# Tuning an antibody Fv against DndE

The target is DndE, a DNA sulfur modification protein from Aquificae; the sequence here may represent just one domain of it.

Target sequence: MKFNRIILDKKISQKLFILKGRTGLTPNILCRFGLILSLKDPTVPDPKWYKQDGQELMRHVLLGDLDTILICLFKQRAYRDGVNLKDEKLLLELFRAHINRGAELLYNRIKNLSSIKELIDL

Starting Fv: VH: EVKLVESGGDLVKPGGSLKLSCAASGFTFEDYFMSWVRQTPDKRLEWVATINMDGSEKYYPDSVKGRFTISRDNAKNTLYLQIDSLKSEDTAIYFCARNYLVPAMDYWGQGTSVTVSS VL: DIVMTQSPATLSVTPGDRVSLSCRASQTIGRDLHWYQQKSHESPRLLIKFADRLESGIPSRFSGSGSGSDFTLSINSVEPEDVGVYYCQNRIRGRLTFGGGTKLEIK

Structure prediction before any mutation:
């Protein structure tokens, strides 16, 4: 899957700023937790719902050392949702949708750092 | 042009069996999940089966599980539905549908009619 | 198992009316709600996906709204050709569920 960066929805960028205050974690780390929540959510996110008018995240900052595993988990979910893995445009749109939705899910559930530990222990 | 044509609907007795076919054209069949949806005489729509791209995963509601078998032949661009132990409540028009992402079905065939009566 | 409840069951209108059709899910489904139109003697046609995304070729008088568990299909100005049955549909945990339908007819 080829991309160098993603641009988040402005509303999601604002929620990540608030989450940073709640947890002390940077947006890239928060997006990784959010991605996992979104991949576990049984519904498919709308690939075109989120705008690209907010924070920019470079791929190497966003995914870090977890790049291979996170992309593999995402692709496995996309395949189960009926996506042809050759459709690079749809894959990228869905990936960005999962990142945005994940941050939103995290924002709604997380009040502080202790809340994140409870998600990990699930 | 995407086209789906169902066939094999018939009048059958309770306890009987029937195999429905759906011929697909106008798209790369093996790249899509496919579904069967039936419409009962009261006009309700009921999903009855979905199959993934290579046929390795199949999904059914509890109401038909164990009696219905979805399958596909990607070399022939054909989807199948085997219906065993037919009951009167299986009377319906059976539609073949292509999935756009598994949640939605963007193309439907015209349907084939199955009637179960003594 | 999710239940999709549509209301009203039948809606009788005059051409030019603005109408709204309701679909309620028994649990939250985000935006994973899709609308179909079925005209007499035809197969269903995908109208709207993901609550508000119009399918290509669908007239702009149709629109969708909602998220979570409450969804609405709206027709800005009903035309005689819009007569038919409208279904909402969701998928969760590999299971596809349709609402009971709303029949739209002209007075």
């Amino acid at each position: 899957m080829k991309f160098n960066r993603i641009i988040l929805d402005k509303k999601i960028s604002q929620k990540l700023f608030i989450l940073k205050g709640r947890t002390g974690l940077t947006p890239n780390i928060l997006c990784r937790f959010g991605l996992i929540l979104s991949l576990k959510d049984p519904t498919v996110p709308d690939p075109k719902w989120y705008k690209q008018d907010g924070q920019e995240l470079m791929r190497h900052v966003l995914l870090g050392d977890l790049d291979t595993i996170l992309i593999c988990l995402f692709k496995q979910r996309a395949y189960r949702d009926g996506v042809n893995l050759k459709d690079e445009k749809l894959l990228l749109e869905l990936f960005r949708a999962h990142i945005n939705r994940g941050a939103e899910l995290l924002y709604n559930r997380i009040k502080n750092l202790s809340s994140i530990k409870e998600l990990i222990d699930l | 042009e995407v086209k789906l044509v169902e066939s094999g609907g018939d009048l059958v007795k309770p306890g009987g069996s029937l195999k429905l076919s759906c011929a697909a054209s106008g798209f790369t069949f093996e790249d899509y999940f496919m579904s069967w949806v039936r419409q009962t005489p009261d006009k309700r729509l009921e999903w009855v089966a979905t199959i993934n791209m290579d046929g390795s995963e199949k999904y059914y509601p509890d109401s038909v599980k164990g009696r219905f078998t979805i399958s596909r032949d990607n070399a022939k661009n054909t989807l199948y539905l085997q219906i065993d132990s037919l009951k009167s409540e299986d009377t319906a028009i059976y539609f073949c549908a292509r999935n756009y992402l598994v949640p939605a079905m963007d193309y439907w065939g015209q349907g084939t009619s199955v009637t179960v009566s003594s | 198992d999710i239940v999709m409840t549509q209301s009203p069951a039948t809606l009788s209108v005059t051409p030019g009316d603005r109408v709204s059709l309701s679909c309620r899910a028994s649990q939250t489904i985000g935006r994973d709600l899709h609308w179909y139109q079925q005209k007499s003697h035809e197969s269903p046609r995908l109208l709207i996906k993901f609550a508000d995304r119009l399918e290509s070729g669908i007239p702009s008088r149709f629109s969708g709204s909602g998220s979570g568990s409450d969804f609405t299909l709206s027709i800005n100005s009903v035309e005689p050709e819009d007569v038919g049955v409208y279904y909402c549909q969701n998928r969760i945990r590999g299971r596809l569920t349709f609402g009971g339908g709303t029949k739209l007819e002209i007075k």

The site has two parts: a proline-rich loop running from P42 to W49, and the end of a helix, Y79 to D81, with the loop that follows through N84. Target residues carry no prefix, while H: and L: mark the antibody's heavy and light chains, each numbered sequentially. All structures and outcomes here are computed predictions, not experimental measurements.

At the start, the light chain lies mainly along the proline-rich loop, CDR-H1 and CDR-H2 cover the helix end, and CDR-H3 reaches both. Each variant is made from, and compared with, the best design so far, called the reference.

## 1. H:Y100I + H:L101R

This variant is predicted to bind far worse than the starting Fv. In the reference, H:L101 rests against P47 and H:Y100 only grazes L90. The variant has no reliable placement on the target, so its contacts cannot be read. A charged arginine may be a poor partner for the proline ring, though losing the tyrosine could also reshape CDR-H3.

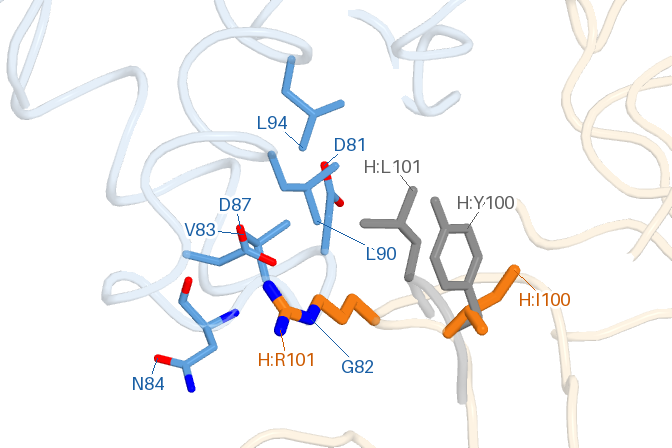
H:L101R and H:Y100I laid onto the reference pose, with old side chains gray, new ones orange, and target residues including D81, V83, N84 and L90 blue. In every panel, a dashed line is a polar contact in that particular model; the text counts only contacts that most of the models share.

## 2. H:D31A + L:D32H

Replacing these aspartates is predicted to destabilize the complex severely. H:D31 hydrogen-bonds to N84, while L:D32 sits against T43 and hydrogen-bonds to the V44 backbone. Alanine cannot make the first bond, and histidine would change the geometry of the second. Either loss could matter, but the variant's pose is too uncertain to tell.

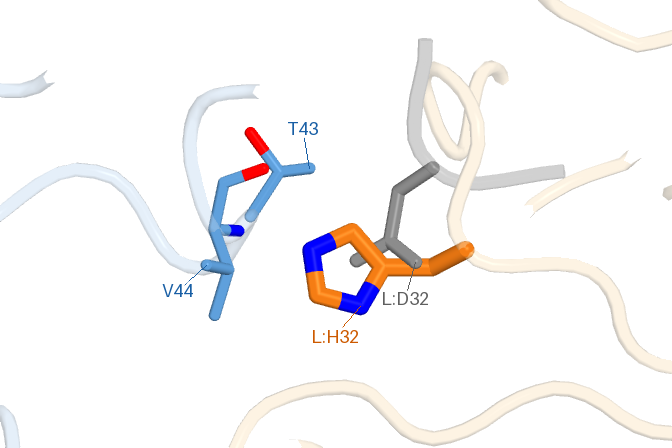
L:D32H beside target residues T43 and V44.

## 3. L:I29L + L:I92S

The Fv is predicted to bind worse with this pair. L:I92 in CDR-L3 lies against P42, which the smaller serine scarcely reaches, and H:M53 also loses its contact with Y79. Position L:29 skims T43 with either side chain. Lost nonpolar cover over P42 is therefore the likelier cause, although it is not tested alone.

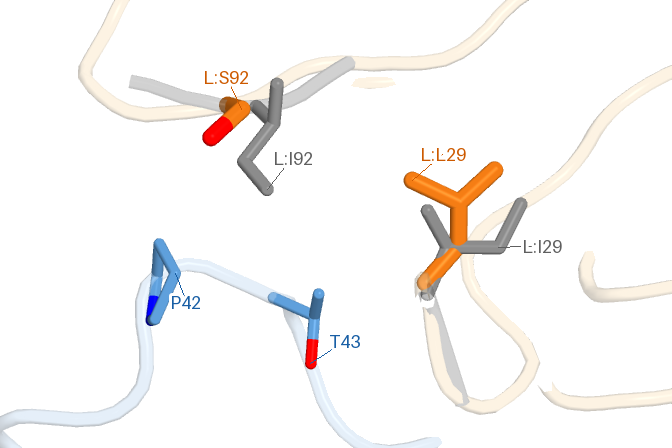
L:I92S and L:I29L with P42 and T43 of the target.

## 4. H:F33L + L:I29L

This combination is predicted to bind much worse. The H:F33 ring lies over R80 and G82, where the absence of a glycine side chain lets a flat group approach the backbone. Branched leucine may cover that surface poorly. No dependable pose emerges, however, and L:I29L, now present in two unfavorable variants, may contribute.

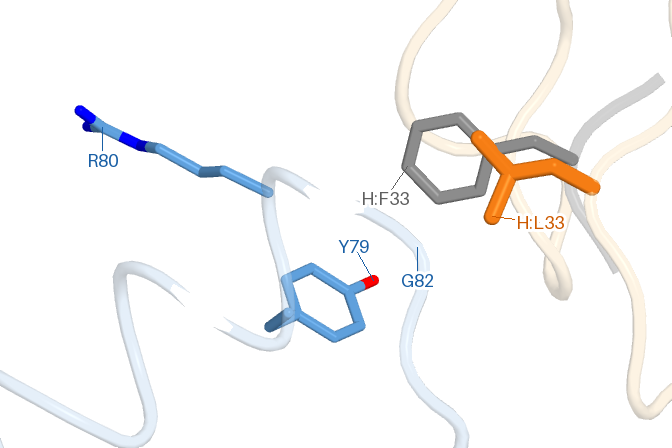
H:F33L near target residues Y79, R80 and G82.

## 5. L:D32Q + L:R93Y

Together these substitutions are predicted to destabilize the complex greatly. Both affect the beginning of the proline-rich loop, where L:D32 meets T43 and the V44 backbone and L:R93 leans on P42. Glutamine adds length and removes a charge, while tyrosine puts a rigid ring in place of a flexible cation. Without a credible pose, the contacts cannot say which is responsible.

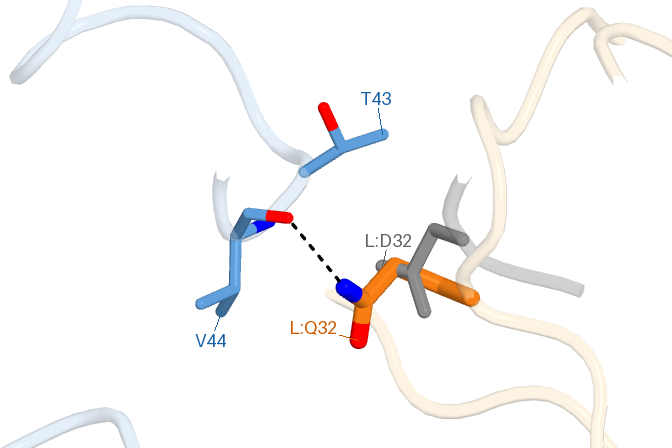
L:D32Q shown with T43 and V44 of the target.

## 6. H:P103I + L:R91Y

This variant is predicted to bind better and becomes the reference. L:R91 gives up a salt bridge with D81, and the tyrosine instead settles against V44. H:I103 keeps the contact that proline made with the same valine. Nearby, L:F50 gains P45, while H:M53 loses Y79 and H:D31 retains only its hydrogen bond to N84.

Enclosing V44 with aromatic and aliphatic side chains plausibly repays the lost salt bridge, since pairing charges at an interface carries a cost in shed water. Neither substitution can be credited alone.

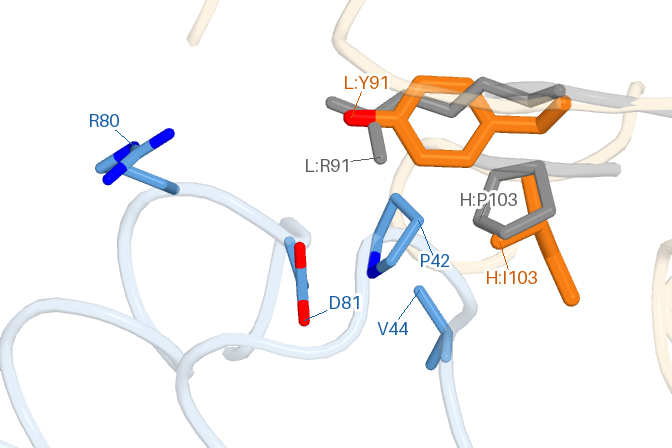
L:R91Y and H:P103I among target residues P42, V44, R80 and D81.

## 7. H:V102L + L:F50Y

These conservative substitutions are predicted to bind far worse than the new reference. H:V102 nestles against D81, with a hydrogen bond between their backbones, and L:F50 spreads over P45, D46 and P47. The variant cannot be placed with confidence. Moving the branch point at H:102 might disturb the backbone pairing, or the added hydroxyl at L:50 might lack room or a partner.

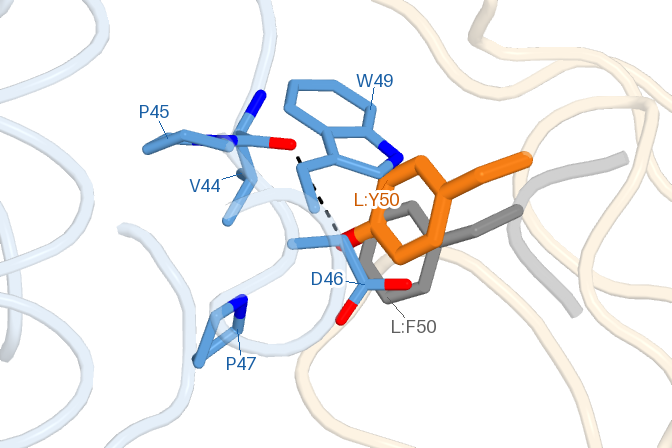
L:F50Y alongside the target's V44 to P47 and W49.

## 8. H:F33S + L:F50P

Removing both rings is predicted to destabilize the complex sharply. In the reference, H:F33 covers G82 and L:F50 covers P45 to P47, so each half of the site loses an aromatic partner, and no trustworthy pose remains. Serine and proline probably offer too little surface, and proline may also distort CDR-L2.

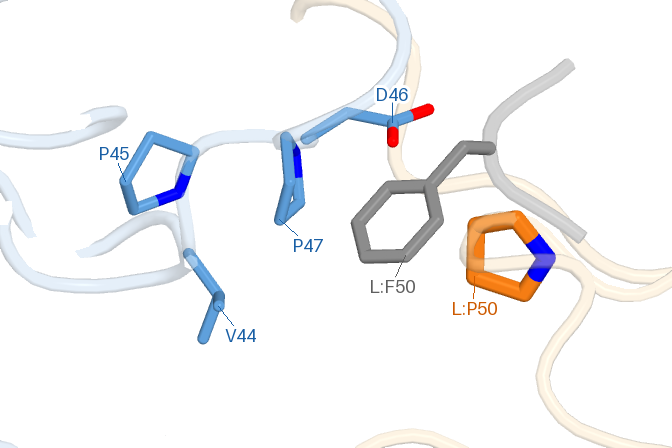
L:F50P with target residues V44, P45, D46 and P47.

## 9. H:N52Q + H:Y100H

Here the Fv is predicted to bind worse. H:N52 hydrogen-bonds to Y79 in the reference; glutamine, one methylene longer, touches Y79 without that bond. H:Y100 brushes P47, whereas histidine finds no consistent partner. H:M53 regains Y79, apparently without making up the difference. The lost hydrogen bond is a reasonable explanation, though H:Y100 may also help support its own loop.

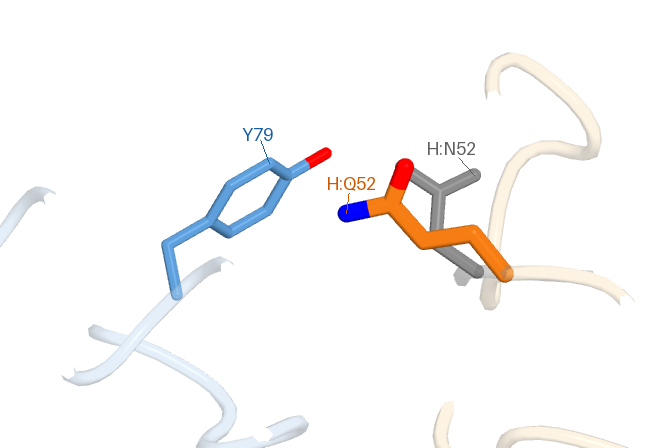
H:N52Q next to the target's Y79.

## 10. L:F50A + L:Y91N

This light-chain pair is predicted to bind much worse. It removes the ring over P45 to P47 and the ring against V44, leaving a methyl group and a small amide. The resulting pose is uncertain, but a loss of hydrophobic surface facing the proline-rich loop would fit the outcome.

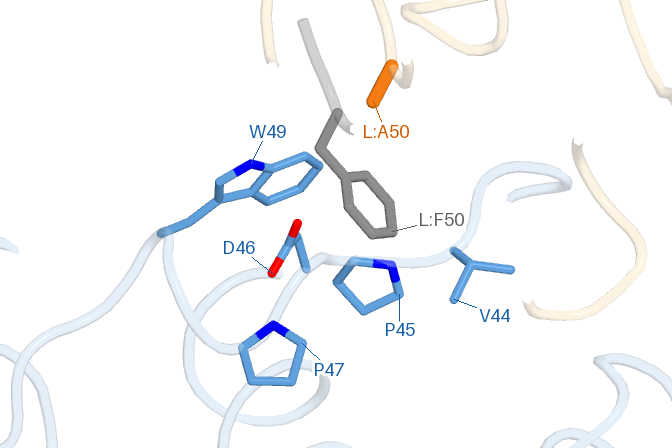
L:F50A near V44 to P47 and W49 of the target.

## 11. H:F33M + L:F50Q

These substitutions are predicted to destabilize the complex strongly. The positions facing G82 and P45 to P47 keep more bulk than in variant 8, yet again no clear binding mode emerges. Flexible chains may be poor stand-ins for flat rings, although the pairing leaves open whether one position or both are sensitive.

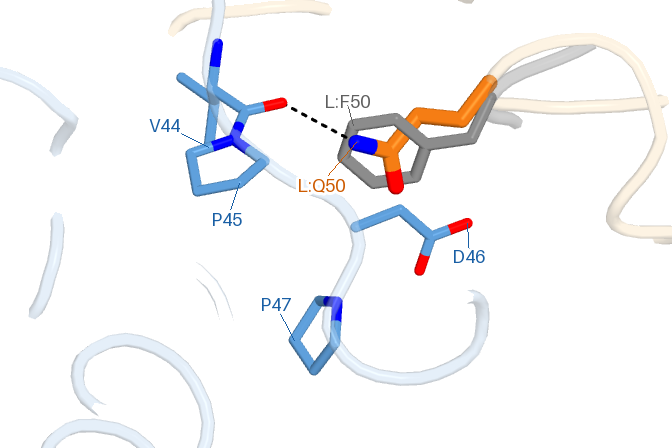
L:F50Q beside the target segment V44 to P47.

## 12. H:M53F + H:V102I

This pair is predicted to stabilize the complex, and both substitutions are carried forward. H:F53 keeps methionine's contacts with G82, V83 and N84 and also reaches Y79. H:I102 preserves the packing and backbone hydrogen bond with D81. Around them, H:F33 extends onto R80 and D81, and L:I92 picks up T43.

The heavy chain seems to fit the helix end more closely. Phenylalanine supplies a broad, rigid face, and isoleucine adds a carbon while keeping valine's β-branch; either or both could produce the gain.

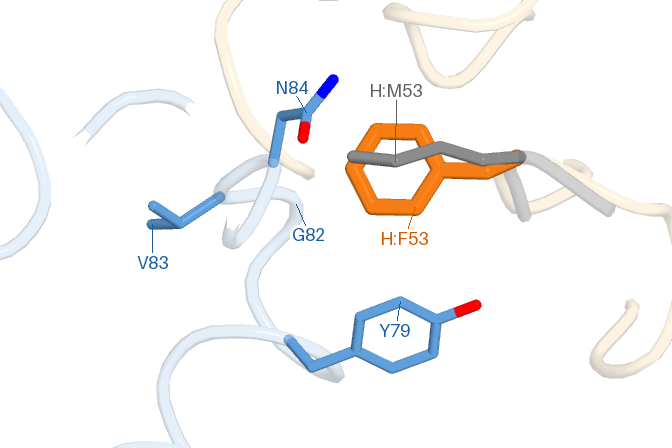
H:M53F with target residues Y79, G82, V83 and N84.

## 13. H:F53M + H:I103P

With these two starting residues restored, the Fv is predicted to bind far worse. The ring spanning Y79 and G82 to N84 goes, as does the isoleucine against V44, and the pose becomes unreliable. The contacts do not explain so large a drop, since the starting Fv docks with both methionine and proline. Their effect may depend on H:I102 and L:Y91, which are now present.

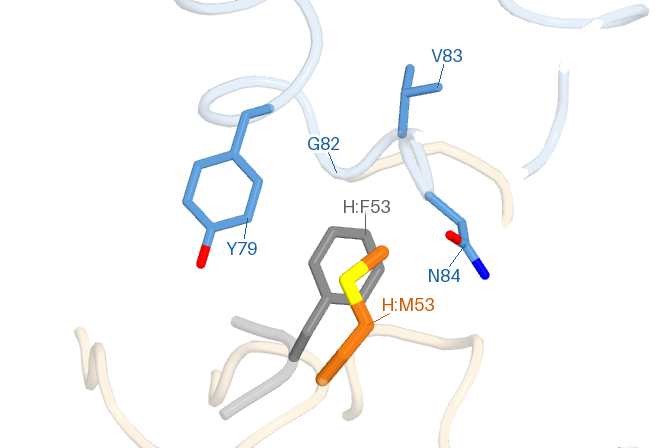
H:F53M near the target's Y79 and G82 to N84.

## 14. H:D31T + L:R31Y

This variant is predicted to bind worse. Threonine still touches N84 but lacks the hydrogen bond made by H:D31. On the light chain, tyrosine lies against W49 just as arginine does, gaining no new partner. The missing bond may be the cost, or arginine's positive charge may suit the tryptophan ring and nearby D46 better.

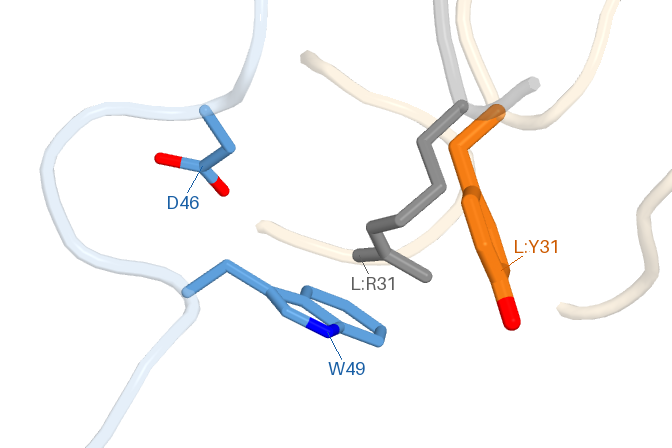
L:R31Y with target residues D46 and W49.

## 15. H:I102H + L:F50I

The two changes are predicted to destabilize the complex severely. A polar ring replaces the aliphatic side chain against D81, and a branched chain replaces the ring over P45 to P47. There is no secure pose to inspect. Hydrophobicity alone may be insufficient at L:50, but the histidine could equally account for the result.

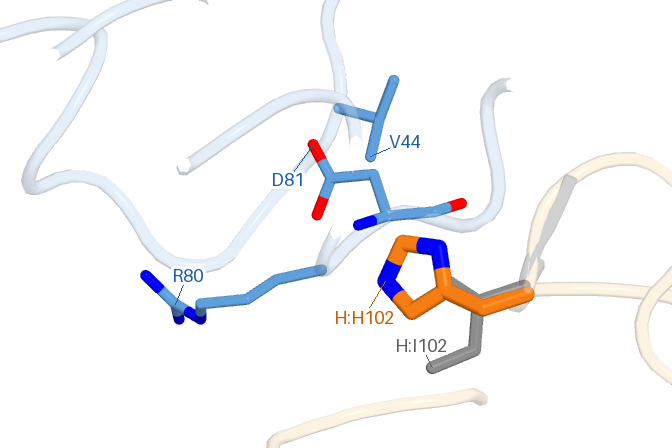
H:I102H among V44, R80 and D81 of the target.

## 16. L:D32Q + L:D52S

This variant is predicted to bind better and takes over as the reference. L:Q32 keeps the contact with T43 and the hydrogen bond to the V44 backbone, while L:52 only skims W49 before and after. L:I92 loses T43, so the contacts offer no obvious reason for the gain.

Electrostatics might: two negative charges disappear near a loop bearing D46, and L:D52 lies close to that aspartate in the starting model. Since L:D32Q is accommodated here, the drop in variant 5 more likely reflects L:R93Y or the different surrounding sequence.

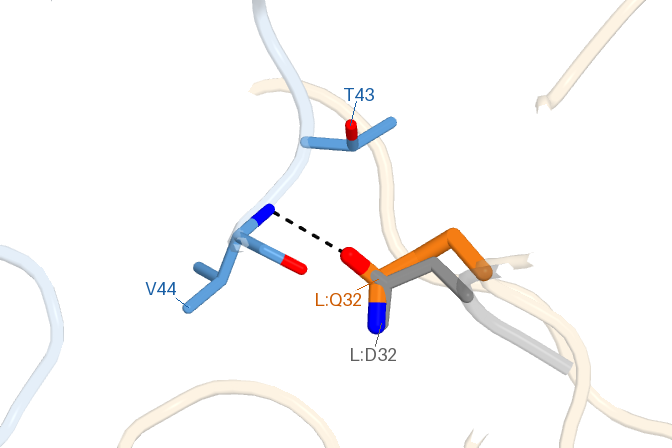
L:D32Q next to target residues T43 and V44.

## 17. H:I102L + L:R93E

These substitutions are predicted to destabilize the complex. Both positions keep their packing and backbone hydrogen bonds, H:102 with D81 and L:93 with P42, but H:F33 loses R80 and D81. Leucine may shift how the heavy chain sits on the helix end, which would also fit variant 7. The charge reversal at L:93 remains another possible cause.

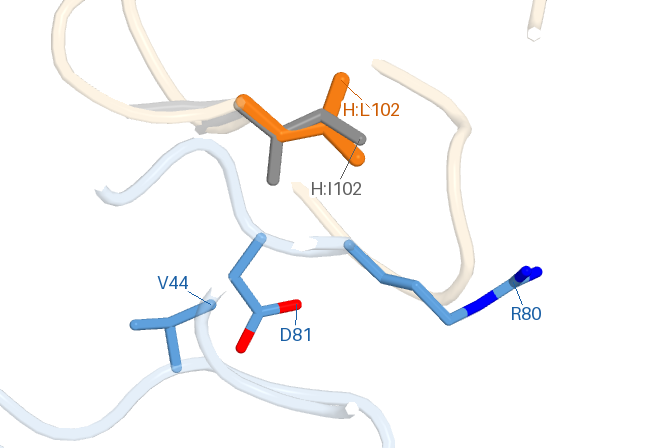
H:I102L with the target's V44, R80 and D81.

## The resulting design and what DndE asks of a binder

The best design is variant 16, which is predicted to bind far better than the start and has a confidently modelled interface. It carries H:M53F + H:V102I + H:P103I + L:D32Q + L:D52S + L:R91Y.

Final Fv: VH: EVKLVESGGDLVKPGGSLKLSCAASGFTFEDYFMSWVRQTPDKRLEWVATINFDGSEKYYPDSVKGRFTISRDNAKNTLYLQIDSLKSEDTAIYFCARNYLIIAMDYWGQGTSVTVSS VL: DIVMTQSPATLSVTPGDRVSLSCRASQTIGRQLHWYQQKSHESPRLLIKFASRLESGIPSRFSGSGSGSDFTLSINSVEPEDVGVYYCQNYIRGRLTFGGGTKLEIK

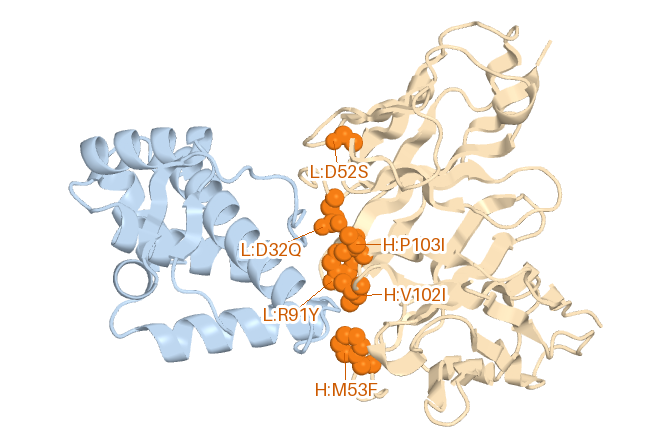
The final complex, with DndE pale blue, the Fv pale orange, and side chains that differ from the start as orange spheres.

At the helix end, the predictions favor aromatic cover, with H:F33 over R80 to G82 and H:F53 across Y79 and G82 to N84. They favor a β-branched aliphatic residue at H:102, whose backbone pairs with that of D81, and short polar side chains at H:31 and H:52, able to hydrogen-bond to N84 and Y79.

Along the proline-rich loop, they favor nonpolar surface: H:I103 and L:Y91 around V44, L:I92 on P42, and L:F50 over P45 to P47. L:32 supplies a hydrogen bond to the V44 backbone, and a neutral pair at L:32 and L:52 is preferred to two aspartates. Arginines stay at L:31 against W49 and at L:93 against P42. The final model also has salt bridges from H:E57 to R80 and from L:R53 to D46, though no variant tests them.

The predictions disfavor variants that replace the phenylalanines at H:33 or L:50, alter H:Y100, shrink L:I92, put leucine or histidine at H:102, or trade a side-chain hydrogen bond for simple contact. Because every substitution is made with a partner, these preferences are inferences from pairs, and they may shift with the surrounding sequence.